# Interface mutations in a nanobody designed against a RelE/StbE family toxin

The target was a bacterial mRNA interferase of the RelE/StbE family, the toxin of a type II toxin-antitoxin system.

Target sequence: MTDFRIFETDQFQEDLKQIARSGMPKILHKLSEYVYPQLRSNPATGANIKRLKGQYSDLWRYRIGAWRFFYRIDEKSRVVSMVTAVHRSSPY

Starting nanobody (VHH) sequence: EVQLVESGGGLVQPGGSLTLSCAASGFDVEEFYNAWYRQAPGKKRELVAGINLDGGANYADSVKGRFTISRDNAKNSVYLQMNSLRAEDTAVYYCAAKSFIVGYPSSGDYWGQGTLVTVSS

Folding the sequences together gives this model.
Amino acid sequence: MTDFRIFETDQFQEDLKQIARSGMPKILHKLSEYVYPQLRSNPATGANIKRLKGQYSDLWRYRIGAWRFFYRIDEKSRVVSMVTAVHRSSPY
Amino acid sequence: EVQLVESGGGLVQPGGSLTLSCAASGFDVEEFYNAWYRQAPGKKRELVAGINLDGGANYADSVKGRFTISRDNAKNSVYLQMNSLRAEDTAVYYCAAKSFIVGYPSSGDYWGQGTLVTVSS
């Protein structure tokens, strides 16, 4: 059984750069050590995982600490595409 | 189908209070930034209050201390408690759910149709 592969979009990589500049680098460690292993194994199920509704119904989000990580699942190619990262208190 | 429905508007005397409600369907309010805007005749629509993903609220200076925004995720609803109302608060009030998902091709905000608040003697 082959795990899912993680693909980071250009937008997601830009989000990670902003996180690194924000002084909150601990979330990047959690992304690699916690989020990605779970998404590789089972991206559609988990207490922190929710599928969005409405016009975003092809998106899923992983919530950890103060962060939400949004992604798509391509079952055919077995790829999880990371779309964007959002902090809970991000300004409107 | 996505929908935001405002209610609770009406006629009130200066110094009075109203509670506006915004019921959402077709999406979860907890995954969006939620806000109340208002528009008086002949004026631009302006932000009144916003509530972020963690429940932190922000307010226009003109309403601080008088208005309170809140969200009930279980009822999928957003509220605006308006106290010490003034004539200048007269406007159509709109509920909005604003997307923060950057880089997504079909991103957009959801808006209600508005509820009228009239503050008059």

Residues are numbered sequentially along each chain, not by an antibody convention. The site on the target combined a basic patch (Lys50, Lys53, Arg61, Arg68), a largely hydrophobic surface (Tyr56, Leu59, Phe70, Val86) and the C-terminal loop from Arg88 to Tyr92. In the starting nanobody, the acidic residues of CDR1 faced the basic patch, CDR2 lay along target Arg88 and Ser89, and CDR3 covered the hydrophobic surface. All structures and changes in binding described here were predicted by computation, and none was measured experimentally.

## Round 1: F100L

The CDR3 mutation F100L had a positive predicted effect and was carried forward. Binder Phe100 had rested against target Phe70 and Val86, whereas leucine kept Val86 and exchanged Phe70 for the terminal Tyr92. A smaller, branched hydrophobic side chain may have fitted better between the target's strand and its C-terminal loop.

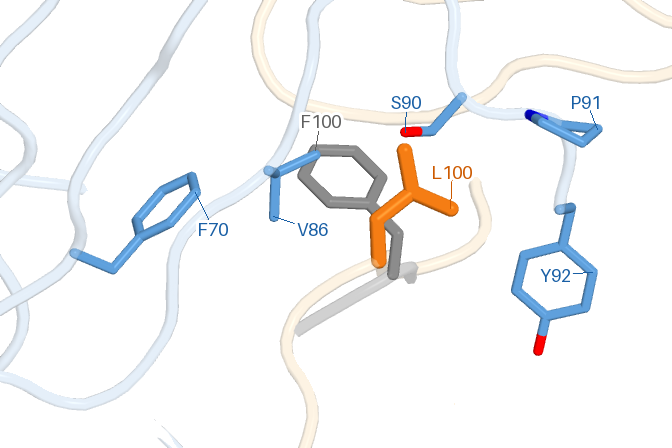
F100L is shown with the old side chain in gray, the new one in orange, and target residues including Phe70, Val86 and Tyr92 in blue. Each close-up shows one of several predicted models, with close polar atoms joined by dashes; the text goes by what most predictions agree on, which may be fewer bonds.

## Round 2: S107P

For S107P, also in CDR3, the predicted effect was neutral, and the best design so far was unchanged. Serine had formed a hydrogen bond with target Gln55, while the proline ring lay against target Gln55 and Tyr56. Elsewhere, binder Asp28 gained contact with target Lys50. The added packing may have roughly offset the lost hydrogen bond.

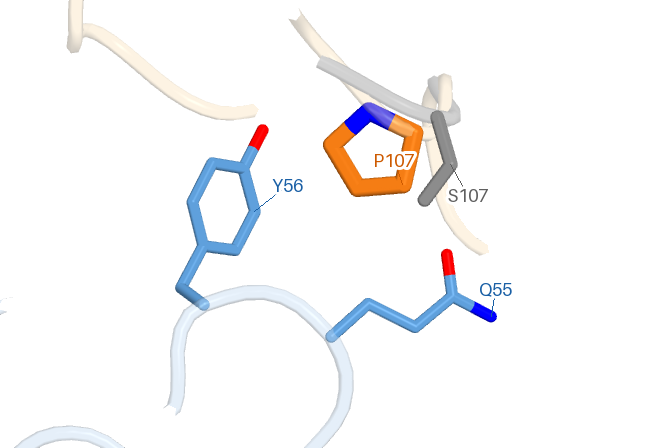
S107P is shown beside target Gln55 and Tyr56.

## Round 3: V29I, V102R and S106G

Combining V29I in CDR1 with V102R and S106G in CDR3 gave a positive predicted effect, and all three were retained. Binder Val102 had touched only Gln11, in a target helix. Arginine preserved that contact and added a salt bridge to target Asp15, with hydrogen bonds to Thr84 and the backbone of Ala85. Its length and charged tip thus let it span the helix and a neighbouring strand.

Binder position 29 had no stable target contact before or after. Gly106 gave up serine's hydrogen bond and packing with target Tyr56 and only grazed Gln55, although the backbone of binder Gly108 gained a hydrogen bond to that tyrosine. The arginine was a plausible source of the gain, but this round did not isolate it.

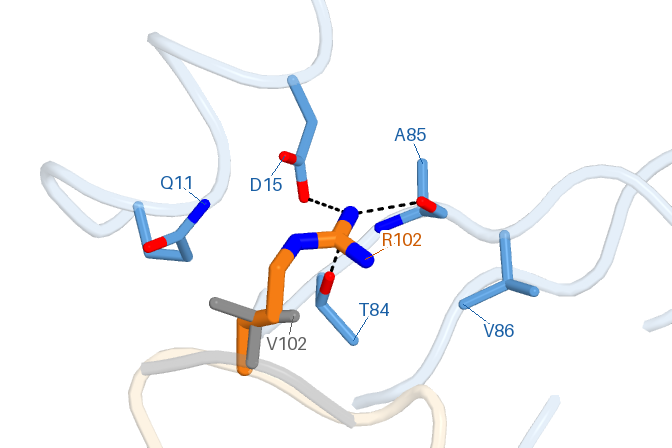
V102R is shown with target Gln11, Asp15, Thr84, Ala85 and Val86.

## Round 4: D54T and L100K

The predicted effect of D54T in CDR2 with L100K in CDR3 was strongly negative, and neither was kept. Lysine reached the backbone of target Pro91 with a hydrogen bond but abandoned leucine's contacts with Val86 and Tyr92. Threonine stayed against target Arg88 and bonded to Ser89, yet lost the main-chain hydrogen bond to Arg88. Either a charge in a hydrophobic position or the disturbed backbone pairing could have been responsible.

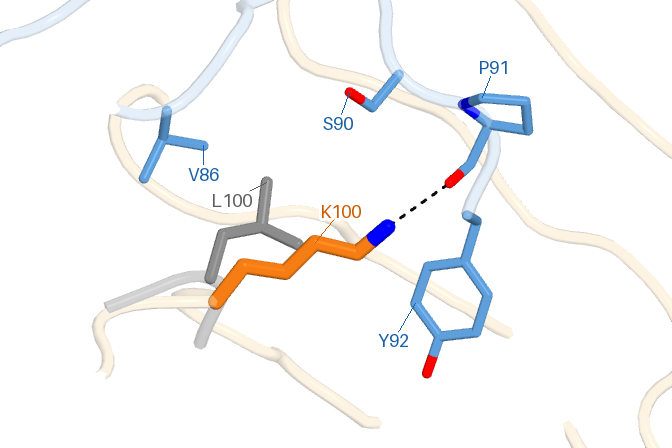
L100K is shown with target Val86, Ser90, Pro91 and Tyr92.

## Round 5: S99N and R102P

The CDR3 pair S99N and R102P was discarded after a strongly negative predicted effect. Asparagine preserved serine's hydrogen bond to target Tyr56, though not its packing. Proline replaced none of arginine's interactions with target Gln11, Asp15, Thr84 and Ala85, and CDR2 also lost hydrogen bonds to the backbone of target Arg88 and Ser89. Removal of the arginine network seemed the likelier cause, although the two mutations were not separated here.

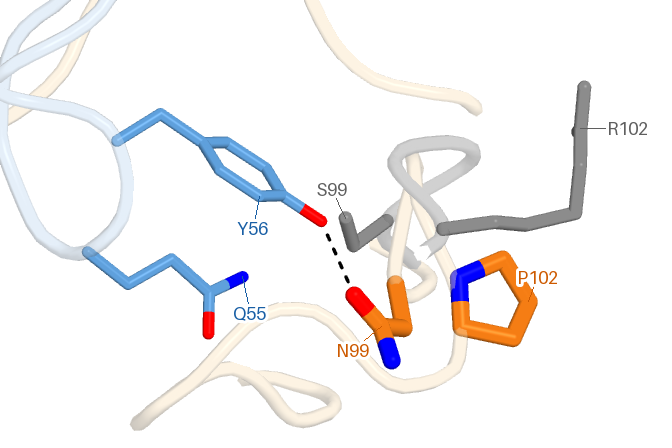
R102P and S99N are shown with target Gln55 and Tyr56, the earlier binder superimposed on the new pose.

## Round 6: L53W and K98Y

Together, L53W in CDR2 and K98Y in CDR3 had a strongly negative predicted effect and were not retained. Binder Leu53 had lain against target Arg68 and Arg88 while pairing with the Arg88 backbone. Tryptophan extended its reach to target Val86 and His87, but binder positions 53 and 54 lost their main-chain bonds to Arg88, perhaps because the bulky ring displaced CDR2. Tyrosine at binder position 98 found no stable partner, whereas lysine had rested on target Tyr92, so either mutation may have contributed.

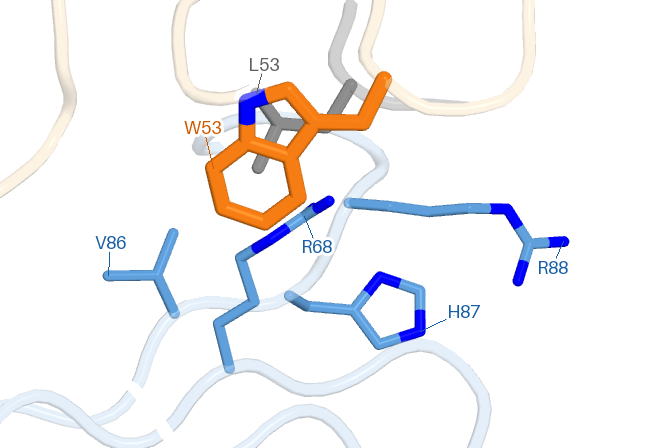
L53W is shown among target Arg68, Val86, His87 and Arg88.

## Round 7: I101L and R102Y

When I101L and R102Y were introduced into CDR3, the predicted effect was strongly negative, and the best design so far stood. Binder Ile101 had nestled among target Tyr56, Leu59, Phe70 and Thr84, but the differently branched leucine reached only the aromatic residues. Tyrosine at binder position 102 merely brushed target Gln11 and had no charge to offer Asp15. Poorer hydrophobic fit and lost polar interactions may both have mattered.

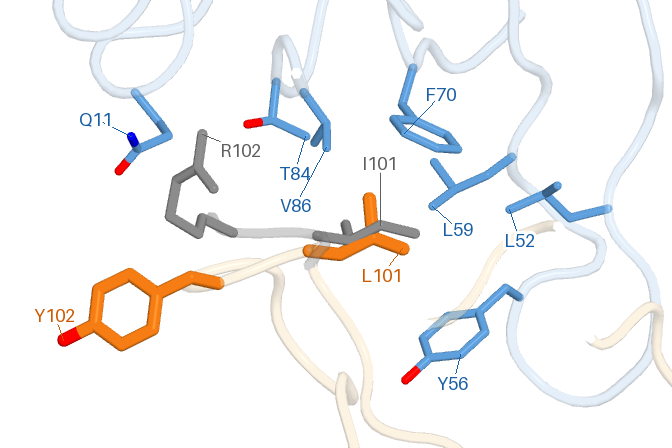
I101L and R102Y are shown with target residues including Gln11, Tyr56, Leu59, Phe70 and Thr84.

## Round 8: L53G

On its own, L53G in CDR2 produced a strongly negative predicted effect and was rejected. Glycine maintained backbone hydrogen bonding with target Arg88 but had no side chain to lay against Arg68 and Arg88. Contacts of binder Glu31 with target Arg61, and of binder Ile101 with target Thr84, also loosened. Backbone pairing alone therefore appeared insufficient. Leucine probably covered the nonpolar parts of the arginine side chains and may also have restrained the loop.

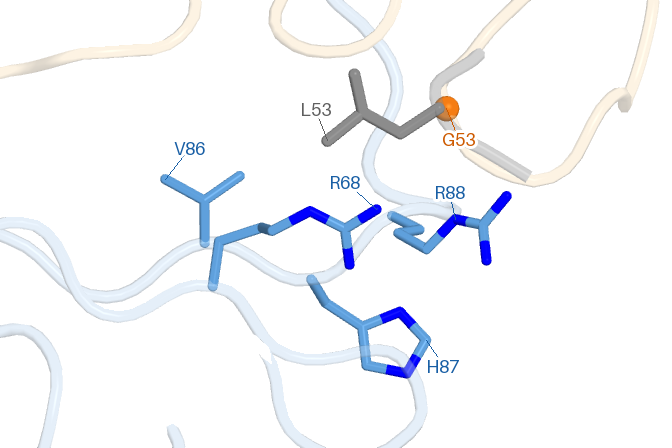
L53G is shown with target Arg68, Val86, His87 and Arg88.

## Round 9: F27Q and L53Y

A strongly negative predicted effect followed from F27Q in CDR1 with L53Y in CDR2, and both were dropped. Glutamine lay against target Lys53 and bonded to its backbone, where phenylalanine had made only glancing contact, but neighbouring binder Gly26 lost its main-chain bond to target Gly54. Tyrosine contacted target Arg68 and Val86 while losing Arg88 altogether. As with tryptophan, an aromatic ring at binder position 53 coincided with broken backbone pairing, although its own share of the outcome was not isolated.

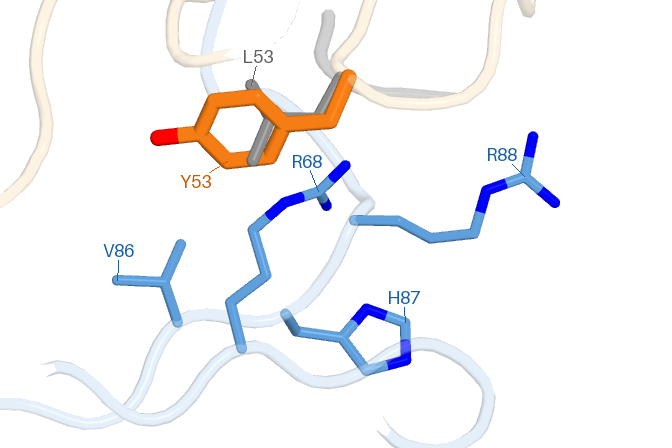
L53Y is shown beside target Arg68, Val86, His87 and Arg88.

## Round 10: D28W and Y33V

The CDR1 mutations D28W and Y33V had a negative predicted effect and were set aside. Binder Asp28 had formed salt bridges with target Lys50 and Lys53. Tryptophan spread over those lysines and Leu52 and bonded to the target's Arg51 backbone, but it could not pair charges, and binder Glu31 also lost its salt bridge to Lys50. Valine, like the tyrosine it replaced, touched target Tyr92. The result suggested that this basic patch favored complementary charge over added surface.

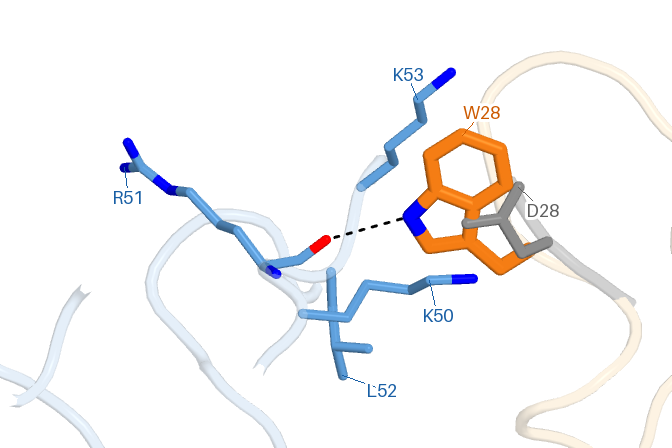
D28W is shown with target Lys50, Arg51, Leu52 and Lys53.

## Round 11: R102P

Made alone, R102P had a strongly negative predicted effect, so arginine remained. Proline again formed no lasting target contact, forfeiting the salt bridge to Asp15 and the interactions with Gln11, Thr84 and Ala85. Binder Asn52 also came away from target Ser89. This mutation was therefore sufficient for a large loss like that of round 5, although proline's constraint on the CDR3 backbone may have added to the cost of removing arginine.

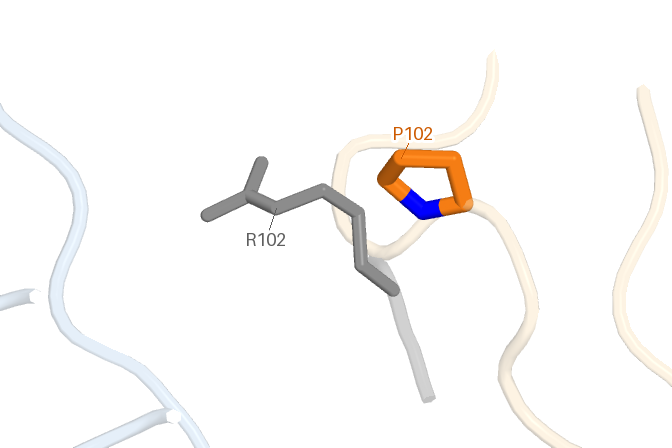
R102P is shown with the earlier binder superimposed on the new pose and no target residue drawn.

## Round 12: G26Q and N52Y

For G26Q in CDR1 with N52Y in CDR2, the predicted effect was negative, and neither was adopted. Glutamine preserved the main-chain bond to target Gly54. Tyrosine stretched along target Ser89, Ser90 and Pro91 but sacrificed asparagine's hydrogen bond to the Ser89 backbone. Binder Glu30 also lost its backbone bond to target Arg68, and binder Glu31 its packing against Arg61. Broader contact apparently did not compensate for these losses, though a cost from G26Q could not be excluded.

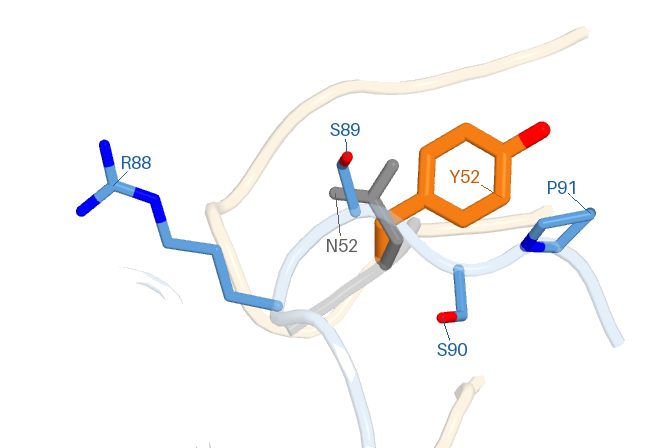
N52Y is shown along target Arg88, Ser89, Ser90 and Pro91.

## Round 13: Y104G

The CDR3 mutation Y104G gave a negative predicted effect and was not kept. The tyrosine had lain against target Tyr56, Asp58 and Leu59 and formed a hydrogen bond with Asp58, whereas glycine made no persistent contact. A new backbone bond from binder Arg102 to target Thr84 did not make up the difference. A ring bearing a hydroxyl seemed well suited to this partly polar edge of the hydrophobic surface.

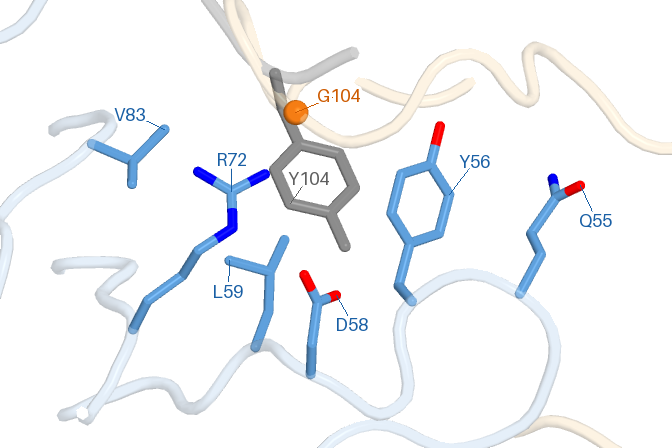
Y104G is shown with target residues including Tyr56, Asp58 and Leu59.

## Round 14: G26A and L53R

Pairing G26A in CDR1 with L53R in CDR2 had a strongly negative predicted effect, leaving the best design so far unchanged. The nanobody could not be placed reliably on the target, so no new contacts could explain the result. Repulsion between the introduced arginine and target Arg68 and Arg88, leucine's former partners, was a chemically reasonable conjecture.

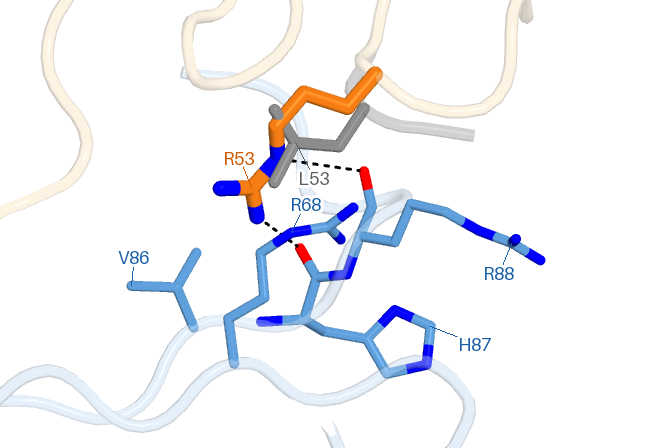
L53R is shown with target Arg68, Val86, His87 and Arg88.

## Round 15: D28W, D54L and R102S

With D28W, D54L and R102S, one in each CDR, the predicted effect was strongly negative, and all were discarded. The modelled complex was again too uncertain to interpret. Binder Asp28 had formed salt bridges with target Lys50 and Lys53, binder Asp54 had paired with the target's Arg88 backbone, and binder Arg102 had engaged target Asp15. Altering these anchors at once may have left too little to orient the nanobody.

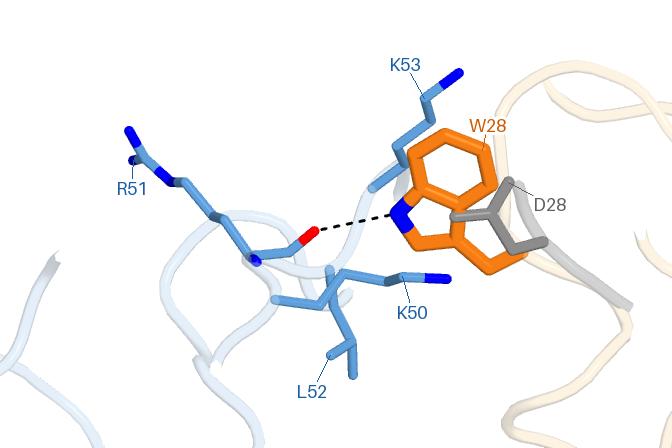
D28W is shown near target Lys50, Arg51, Leu52 and Lys53.

## Round 16: D54G and S107P

D54G in CDR2 and S107P in CDR3 together had a positive predicted effect and were carried forward. Glycine kept the main-chain bond to target Arg88 while shedding aspartate's packing against Arg88 and Ser89, which suggested that this side chain was dispensable. Proline settled against target Gln55 and Tyr56, where serine had by now only skimmed Tyr56. Other binder residues lost interactions with target Ser89 and Gln55, so the contacts did not fully explain the gain. S107P had been neutral in round 2, but in a different background, and the benefit could not be assigned to D54G alone.

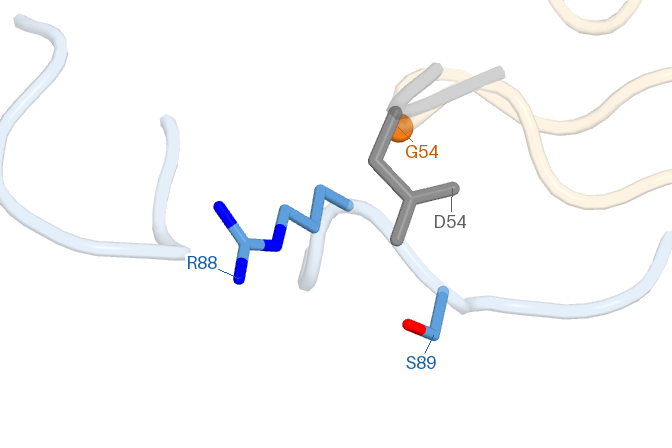
D54G is shown beside target Arg88 and Ser89.

## The final design and what the predictions favored

The best design overall emerged from round 16 and carried V29I, D54G, F100L, V102R, S106G and S107P. Relative to the starting nanobody, their combined predicted effect was strongly positive, and the interface was modelled with confidence.

Final sequence: EVQLVESGGGLVQPGGSLTLSCAASGFDIEEFYNAWYRQAPGKKRELVAGINLGGGANYADSVKGRFTISRDNAKNSVYLQMNSLRAEDTAVYYCAAKSLIRGYPGPGDYWGQGTLVTVSS

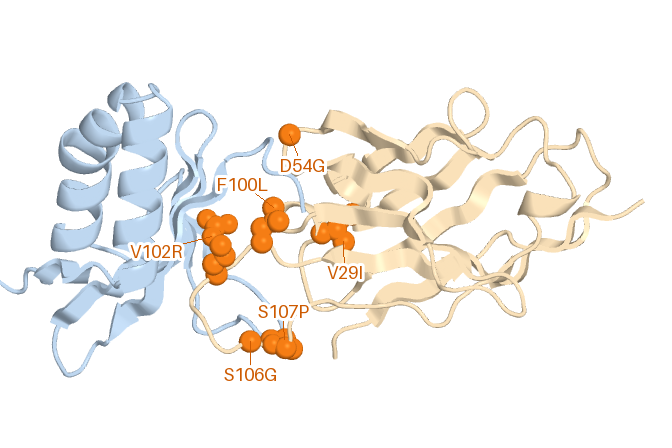
The final complex is shown with the target in pale blue, the binder in pale orange, and side chains that differ from the start as orange spheres.

In CDR1, the predictions favored acidic residues at binder positions 28, 30 and 31 opposite the target's basic patch, although only position 28 was varied, and never alone. In CDR2, they favored the medium-sized hydrophobic Leu53 against target Arg68 and Arg88, with the backbone of binder positions 53 and 54 paired to Arg88. Glycine was sufficient at position 54.

In CDR3, they favored the aliphatic Leu100 and Ile101 on the hydrophobic surface, Tyr104 beside target Asp58, and the long, cationic Arg102 reaching target Asp15. The clearest changes to avoid were glycine at binder position 53 or 104 and proline at 102, each unfavorable in isolation. With less certainty, the combined mutations also argued against aromatic or basic residues at binder position 53, lysine at 100, and bulky rings that gained surface at the expense of salt bridges or backbone hydrogen bonds.